Designing a minibinder against a MarR family regulator

A tryptophan, the first of two in a row on one helix, is the most distinctive residue of this site, with a broad ring for packing and an NH for hydrogen bonding. It belongs to our target, a MarR family winged helix-turn-helix transcriptional regulator from Pseudonocardiaceae.

The target sequence: MVEKTTEVPATPGTARPHQRGGATFLLTQLGTHAADRFAARTAELGVSPPQIGLLWWLRQSPGQSQQALARQFNIQPSRVVTFVDELEEQGLAVRGKDPYDRRVRTVSLTERGERTIDAVGRAMGEHEDEITAPLSADERQVLVELLGRLAEHAELGSGVHPGYRNLSPKHGR

The starting binder, 65 residues long, meets it with two helices: PLSLDQLEFLAETFLALFRAFARRAYRKARAAGSGLSEEEEDELRIAKTAALQFYRKVKERRRRQ

Modelled complex:
Amino acid sequence: MVEKTTEVPATPGTARPHQRGGATFLLTQLGTHAADRFAARTAELGVSPPQIGLLWWLRQSPGQSQQALARQFNIQPSRVVTFVDELEEQGLAVRGKDPYDRRVRTVSLTERGERTIDAVGRAMGEHEDEITAPLSADERQVLVELLGRLAEHAELGSGVHPGYRNLSPKHGR
Amino acid sequence: PLSLDQLEFLAETFLALFRAFARRAYRKARAAGSGLSEEEEDELRIAKTAALQFYRKVKERRRRQ
Repeated sequence: MVEKTTEVPATPGTARPHQRGGATFLLTQLGTHAADRFAARTAELGVSPPQIGLLWWLRQSPGQSQQALARQFNIQPSRVVTFVDELEEQGLAVRGKDPYDRRVRTVSLTERGERTIDAVGRAMGEHEDEITAPLSADERQVLVELLGRLAEHAELGSGVHPGYRNLSPKHGR
Repeated sequence: PLSLDQLEFLAETFLALFRAFARRAYRKARAAGSGLSEEEEDELRIAKTAALQFYRKVKERRRRQ
């Protein structure tokens, strides 16, 4: 009996389309896909990303004045009024008055606002599960470790946030 | 207090929200043949600031190890 050494035929260009570009192509595709899916998931909750940011801040710092919010987010006070009006219309926030200066309007979450932020937190977990659904728990752990090493090499967790590189700063006067 | 893992998750999640929101805003502006409105720019600033707060907390926590 002769043992036959058969090379597996290597056909150039036969890799599946999602494997052709290597890790960097997949990271680009999956990053965009994940971001779009999460935005859609939060939109189903009836809130936009800026609204989520405001709600989270109000949860962390209840009873802040509208002027304090304007400074925190570096936006005009009149724009804060518009954003808070929208949250109030949705029943997510409520205005009150500062006990030491009745001219100062404060902002706090309602009970519905609190529940909405809790739902966003749950959606974060559901998003992770959706994106990684084909992977076992062990495979997810390895993936997180590998992606973490790449992120550390690229200095993503230690400095300038990459999102700022994609938008022109409008910090004129 | 949130754990470092929770802060990192929130930081990345809010970045993803910001980037998706910005992408949609720019697509809409491009389709309309215009730039972003002042309102849209303010909305992007709010979303960006929220994401930054989580990254600042991650950075602070990592310095303490």

Everything said here about binding comes from a prediction of the interface, so structures and outcomes alike are computed rather than measured. Each trial makes one or more swaps in the template, the best design so far, and is compared with it. Target residues are always introduced as such; all others are the binder's.

Trial 1. What happens when helix 2 takes two conservative swaps, L44I/F54Y? Result: predicted binding is much stronger, and both swaps enter the template. Position 44 has no lasting contact before or after, while Y54 rests on target W56 as F54 does. The binder shifts, bringing F9 against target G125 and E128 and L10 against target G121, while D42, R45 and K48 each give up some packing. The added hydroxyl may favor this new seating, but the two swaps are not tested apart.

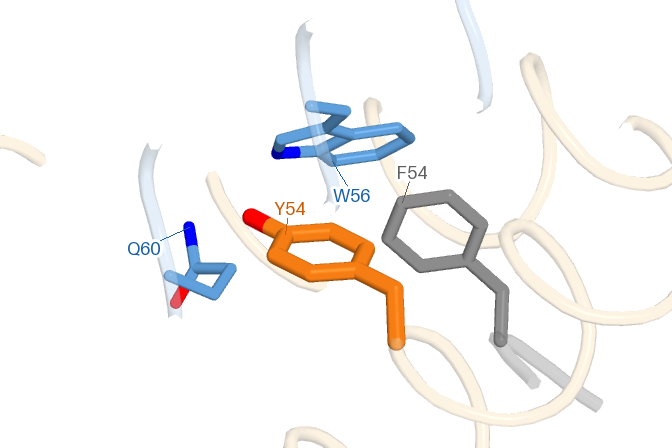
F54Y is shown beside target W56 and Q60, with the old side chain gray, the new one orange and target residues blue. Only one of the repeated predictions is pictured each time, with dashes for its possible hydrogen bonds; only those that persist from model to model count as bonds in the text.

Trial 2. How does T49I, a larger and greasier side chain in helix 2, fare? Result: predicted binding is much weaker. T49 lies against target W57 and F73, whereas with isoleucine the binder cannot be placed reliably. Aromatic neighbors might seem to invite more hydrocarbon, but this spot probably suits the size or the hydroxyl of threonine.

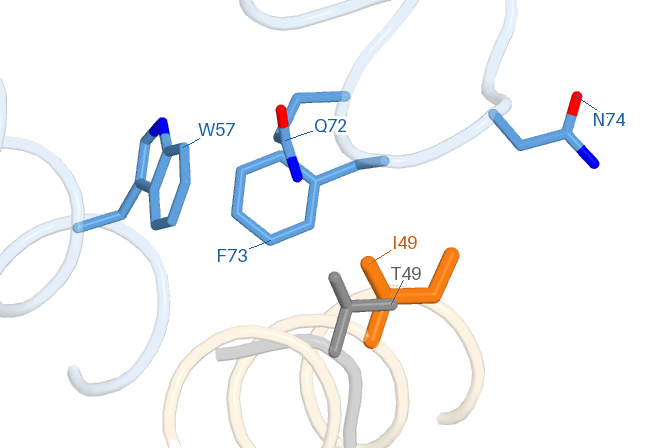
T49I is shown with target W57, Q72, F73 and N74.

Trial 3. What about changing both helices with F9N/T13I/Q53R? Result: much weaker predicted binding. F9 covers target M124, G125 and E128, and T13 also touches that methionine; neither replacement keeps a lasting contact. R53 stays on target W57, as the glutamine does. The lost packing along helix 1 is the likely cost, though no single swap can be blamed.

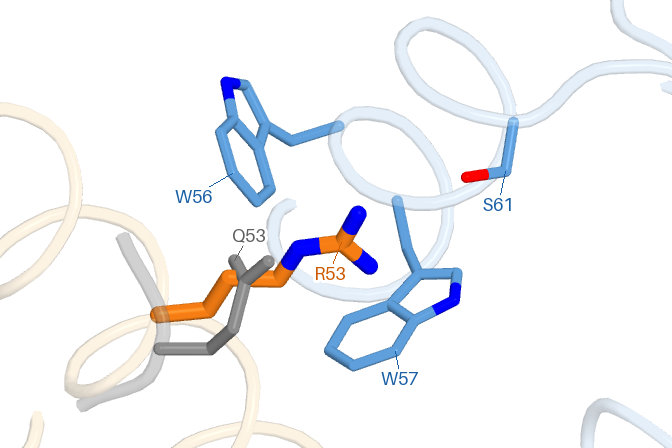
Q53R appears beside target W56, W57 and S61.

Trial 4. Suppose helix 2 becomes more hydrophobic through E39M/A47L? Result: binding is predicted to be far weaker. In the template, E39 sits near the like charge of target E86, and A47 just grazes target P49 and P50. The variant has no dependable placement. Removing a repulsion ought to help, so one suspects that leucine crowds the prolines, but that remains an inference.

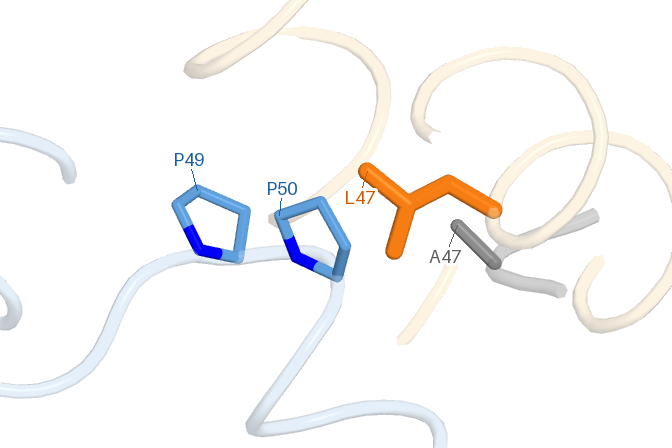
A47L is drawn with target P49 and P50.

Trial 5. Does T13N, one small polar residue for another in helix 1, matter? Result: predicted binding is stronger, and N13 joins the template. Both side chains lie against target M124, and the only contact to change is that F14 leaves this methionine. The gain belongs to this swap, yet the contacts do not explain it.

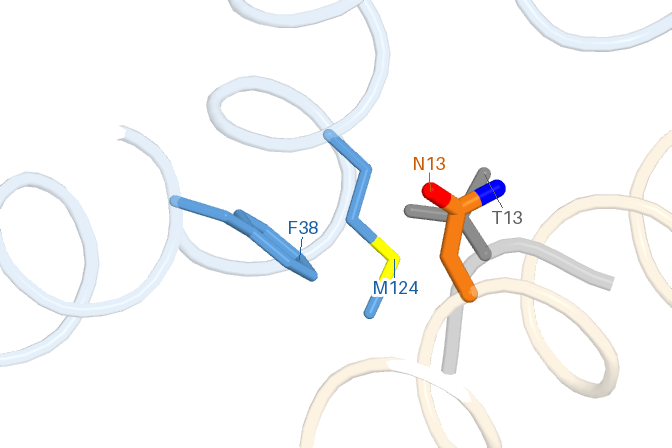
T13N is shown with target F38 and M124.

Trial 6. What does a bigger ring in helix 1, F9W, do? Result: it makes predicted binding much weaker. Tryptophan touches target M124, G125 and E128, just as phenylalanine does, so the contacts alone give no reason. A glycine leaves a shallow hollow on a helix, and this one may fit a plain phenyl ring more closely.

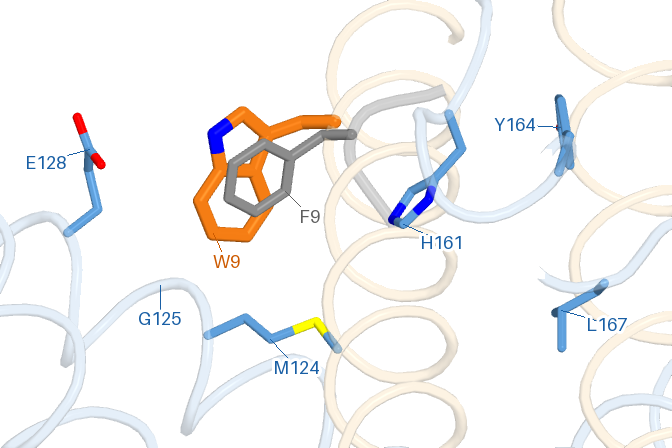
F9W appears with target residues including M124, G125 and E128.

Trial 7. What if F9E/E43I adds a charge to helix 1 and removes one from helix 2? Result: predicted binding is far weaker. In the template, F9 sits on target M124, G125 and E128, and E43 leans on target P50 and F83; the variant finds no trustworthy position. E9 would replace a ring with an acid next to another acid, a plausible penalty, although I43 may contribute.

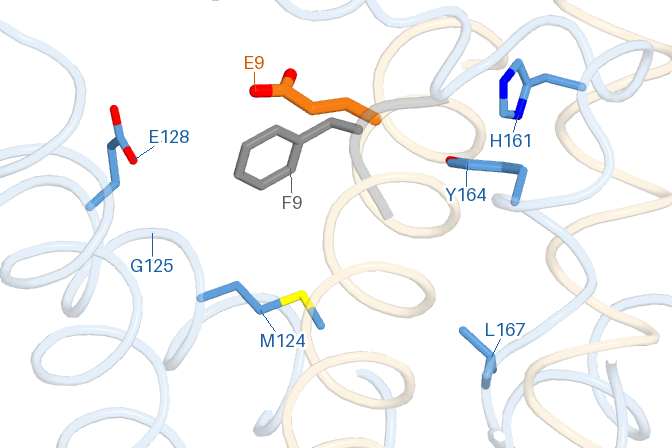
F9E is drawn near target M124, G125 and E128.

Trial 8. How do a shorter acid in helix 1 and a proline in helix 2, E8D/Q53P, turn out? Result: the prediction is for much weaker binding. Position 8 makes no lasting contact either way, and P53 still touches target W57. With contacts uninformative, we might suspect the backbone: proline lacks the amide hydrogen that a helix uses, and aspartate favors helices less than glutamate does.

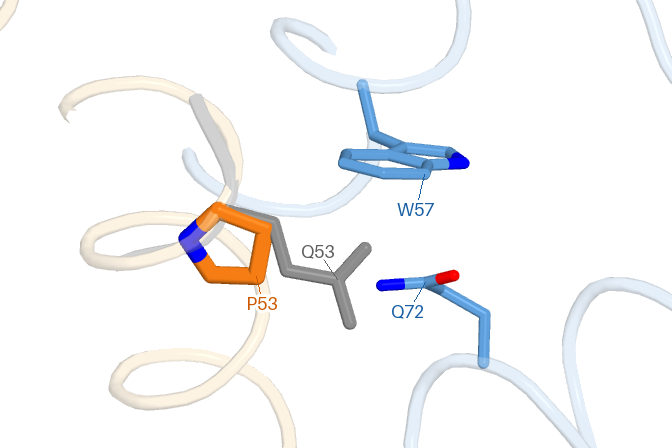
Q53P is shown beside target W57 and Q72.

Trial 9. What follows from E12Q/A50G, which removes a charge from helix 1 and a methyl from helix 2? Result: predicted binding becomes much weaker. Neither residue at 12 holds on to the target. A50 nestles against target G53, whereas G50 only brushes target G53 and F73. Opposite a glycine, the binder probably has to supply the side chain that fills the gap.

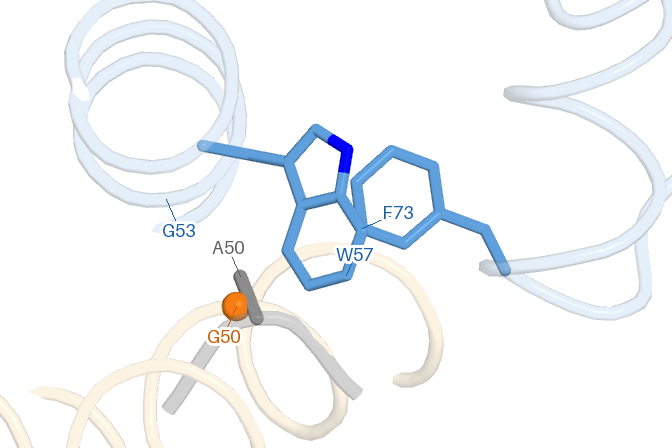
A50G appears with target G53, W57 and F73.

Trial 10. And an extra aromatic ring on helix 1, L15Y? Result: far weaker binding is predicted. L15 has no lasting contact in the template, while Y15 reaches target Y164. Elsewhere, E39 comes close to the like charge of target E86. That repulsion may contribute, and an added contact evidently need not improve the interface as a whole.

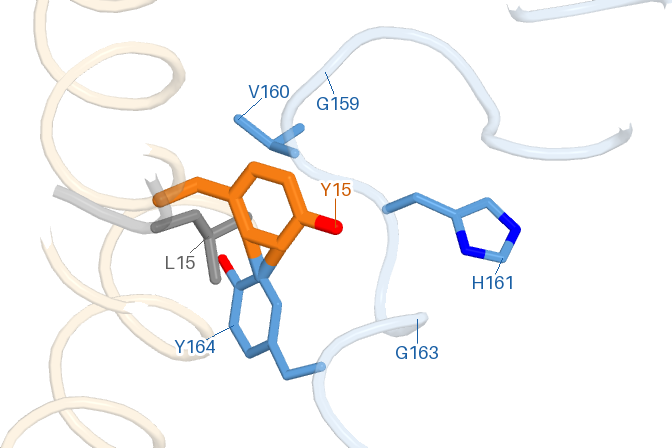
L15Y is drawn with target G159, V160, H161, G163 and Y164.

Trial 11. What does D5P/Q6E do near the start of helix 1? Result: predicted binding is weaker. Neither position engages the target before or after, but the binder shifts. D42 meets target F83, K57 meets target Q60, and E39 approaches the negative charge of target E86. The effect appears to be indirect, perhaps through the altered seating.

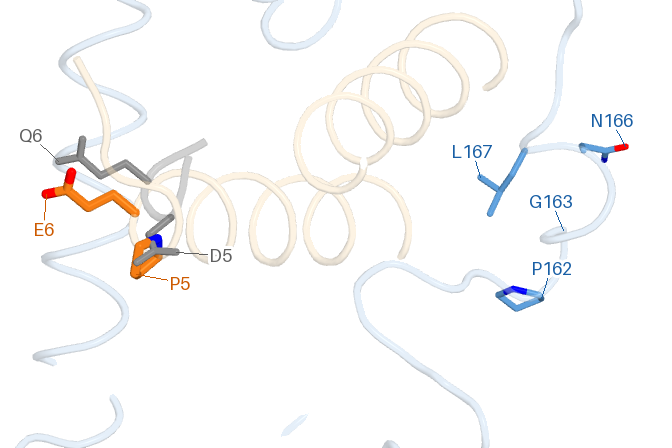
D5P and Q6E are shown with target P162, G163, N166 and L167.

Trial 12. How does helix 1 take E8D/A11V? Result: with much weaker predicted binding. Neither position has a lasting contact in either form; the binder moves and D42 picks up target F83, which hardly explains the loss. Both new residues are poorer helix formers than the old, so the cost may lie in the binder's own fold.

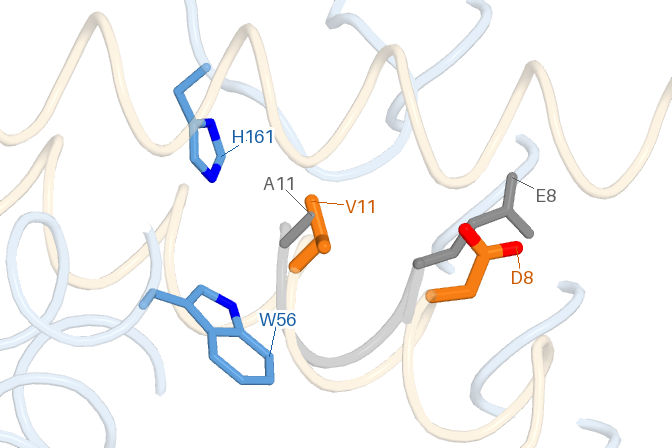
E8D and A11V appear with target W56 and H161.

Trial 13. What if one ring gains a hydroxyl, a charge flips and another ring loses its hydroxyl, in F9Y/E38K/Y55F? Result: predicted binding is much weaker. Y9 packs against target M124 and hydrogen bonds to its backbone, but loses target G125 and E128 as the binder shifts. In helix 2, position 38 still only skims target R79, and F55 loses the faint touch of Y55 on target G157. The hydrogen bond may be a poor trade for the ring's fit, though the other swaps could share the blame.

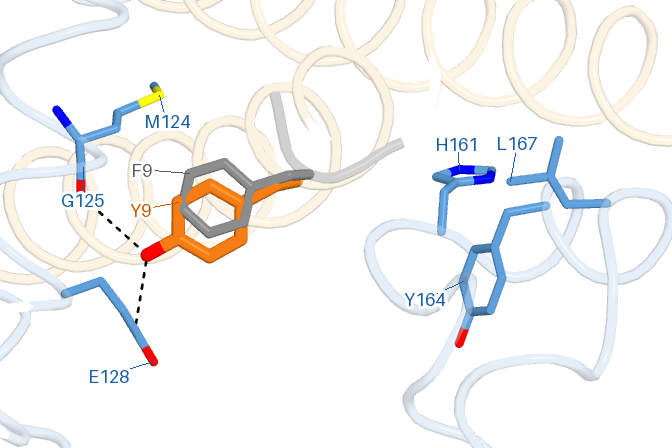
F9Y is shown with target residues including M124, G125 and E128.

Trial 14. What comes of T49V/K59D, both in helix 2? Result: weaker predicted binding. Valine, nearly the shape of threonine, keeps target F73 and adds target W57, while position 59 stays out of contact. The binder shifts, D42 and R45 gain packing, and E39 nears target E86. The missing hydroxyl or the reversed charge could be responsible.

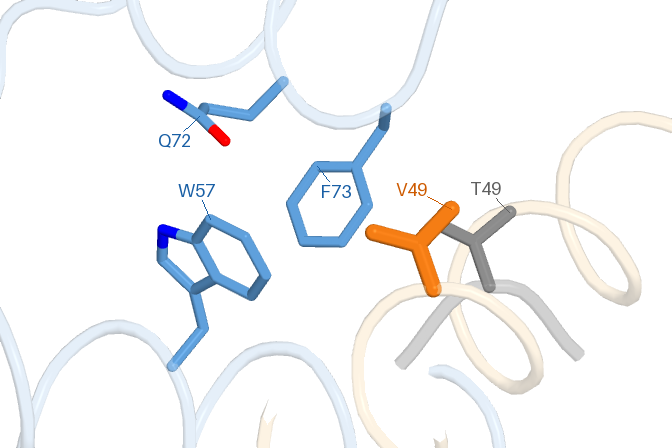
T49V is drawn beside target W57, Q72 and F73.

Trial 15. How about reshaping the middle of helix 2 with I46L/T49A? Result: binding is predicted to be weaker. I46 fits among target P50, F73, I75 and F83, and leucine keeps all but target I75. A49 still touches target F73, and Q53 gains a hydrogen bond to target Q72. The branching of isoleucine may fill this hydrophobic patch better, but losing the threonine is an equally fair suspect.

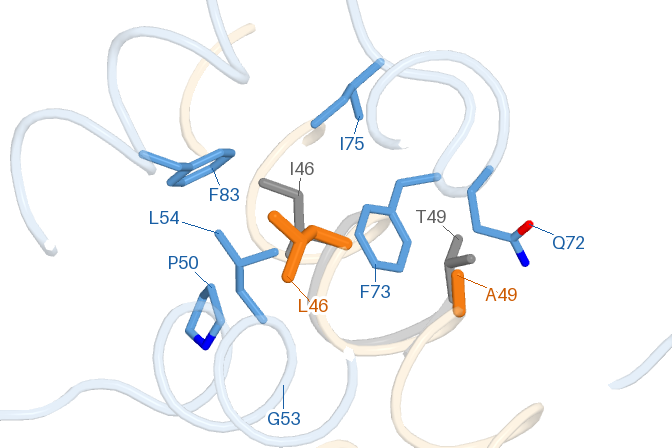
I46L and T49A appear with target residues including P50, F73, I75 and F83.

Trial 16. What do you expect from L17I/E39R/A50P, an isomer in helix 1 plus a charge reversal and a proline in helix 2? Result: predicted binding is stronger, and the template takes all three. I17 keeps the leucine's contacts with target F38, T42 and P49. E39 forms a salt bridge with target R79 in the outgoing template; R39 instead pairs with target E86 and lies along target R79 and F83. P50 keeps the alanine's contact with target G53 and adds target W56. As the binder shifts, F14 trades target I52 and G53 for target M124, A16 and D42 gain packing, and L10 loses some. The new charge pair and the fuller fit over the glycine are both plausible causes, but neither is isolated.

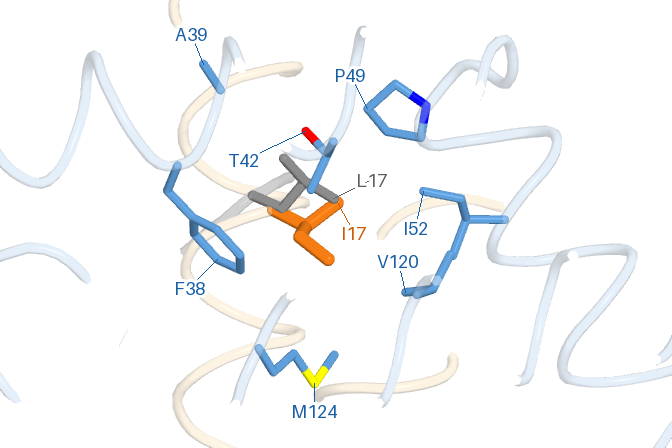
L17I is shown with target residues including F38, T42 and P49.

Trial 17. What happens when F18Y/Q53A adds a hydroxyl in helix 1 and trims a side chain in helix 2? Result: stronger predicted binding, so both swaps pass into the template. Position 18 stays on target L167 and position 53 on target W56. Nearby, F14 regains target I52 and T49 reaches target W56. The small, helix-favoring alanine may let the binder settle around the tryptophan, though Y18 could also contribute.

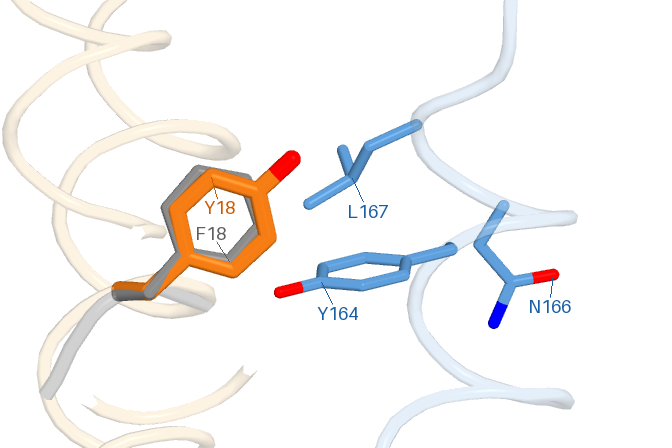
F18Y is drawn with target Y164, N166 and L167.

Trial 18. Where does F14L/Y55K/R62K, replacing a ring on each helix and an arginine, leave us? Result: predicted binding is weaker. L14 keeps target W56 and M124 but loses target I52. K55 gives up the tyrosine's packing against target G159, V160 and H161, and K62 drops the arginine's hydrogen bond to target S158. The binder shifts, with L10 and L15 gaining contacts while N13 and A16 leave target F38 and I17 leaves target T42. These scattered losses probably outweigh the gains.

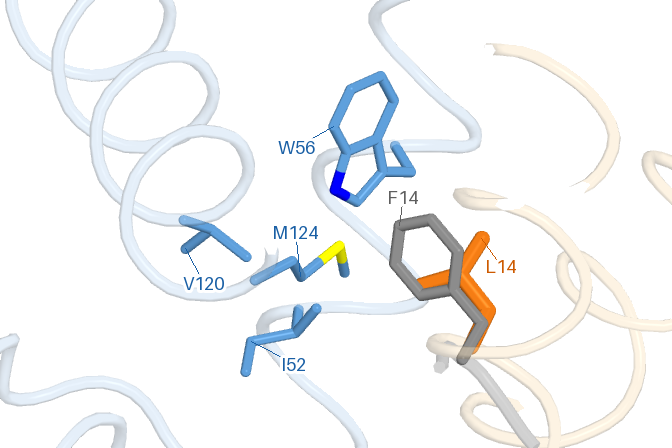
F14L appears with target I52, W56, V120 and M124.

The best design is the template from trial 17, carrying T13N/L17I/F18Y/E39R/L44I/A50P/Q53A/F54Y. Its predicted binding is much stronger than that of the start, and its interface is modelled with confidence.

Its sequence: PLSLDQLEFLAENFLAIYRAFARRAYRKARAAGSGLSEREEDEIRIAKTPALAYYRKVKERRRRQ

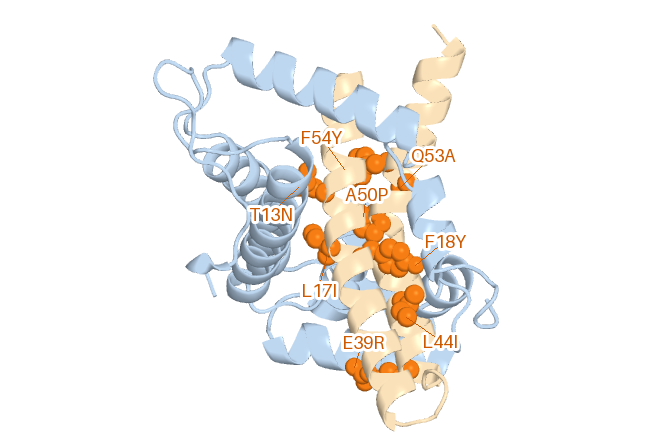
The whole final complex shows the target in pale blue and the binder in pale orange, with side chains that differ from the start as orange spheres.

So what does this target want? On helix 1, the predictions favor phenylalanine at 9, over target M124, G125 and E128. They also favor asparagine at 13, beside target F38 and M124. F14, I17 and F21 continue a hydrophobic strip across target I52, F38, P49 and P50, while Y18 meets target L167.

On helix 2, the favored design has isoleucine at 46 against target F73 and F83, a small alanine at 47, and a compact side chain at 50 over target G53. T49, P50, A53 and Y54 surround target W56, with the tyrosine hydrogen bonding to it. Complementary charges hold one end, R39 with target E86 and D42 with target R79, although R39 also lies near that arginine's like charge. At the other end, Y55 covers target G159 to H161 and R62 hydrogen bonds to target S158.

The predictions argue most directly against tryptophan at 9, tyrosine at 15 and isoleucine at 49. From combined swaps, and so less certainly, they also discourage the other replacements tried for F9 and T49, bulk at 47, glycine at 50, proline at 53, and poorer helix formers early in helix 1, even where those residues make no lasting contact with the target.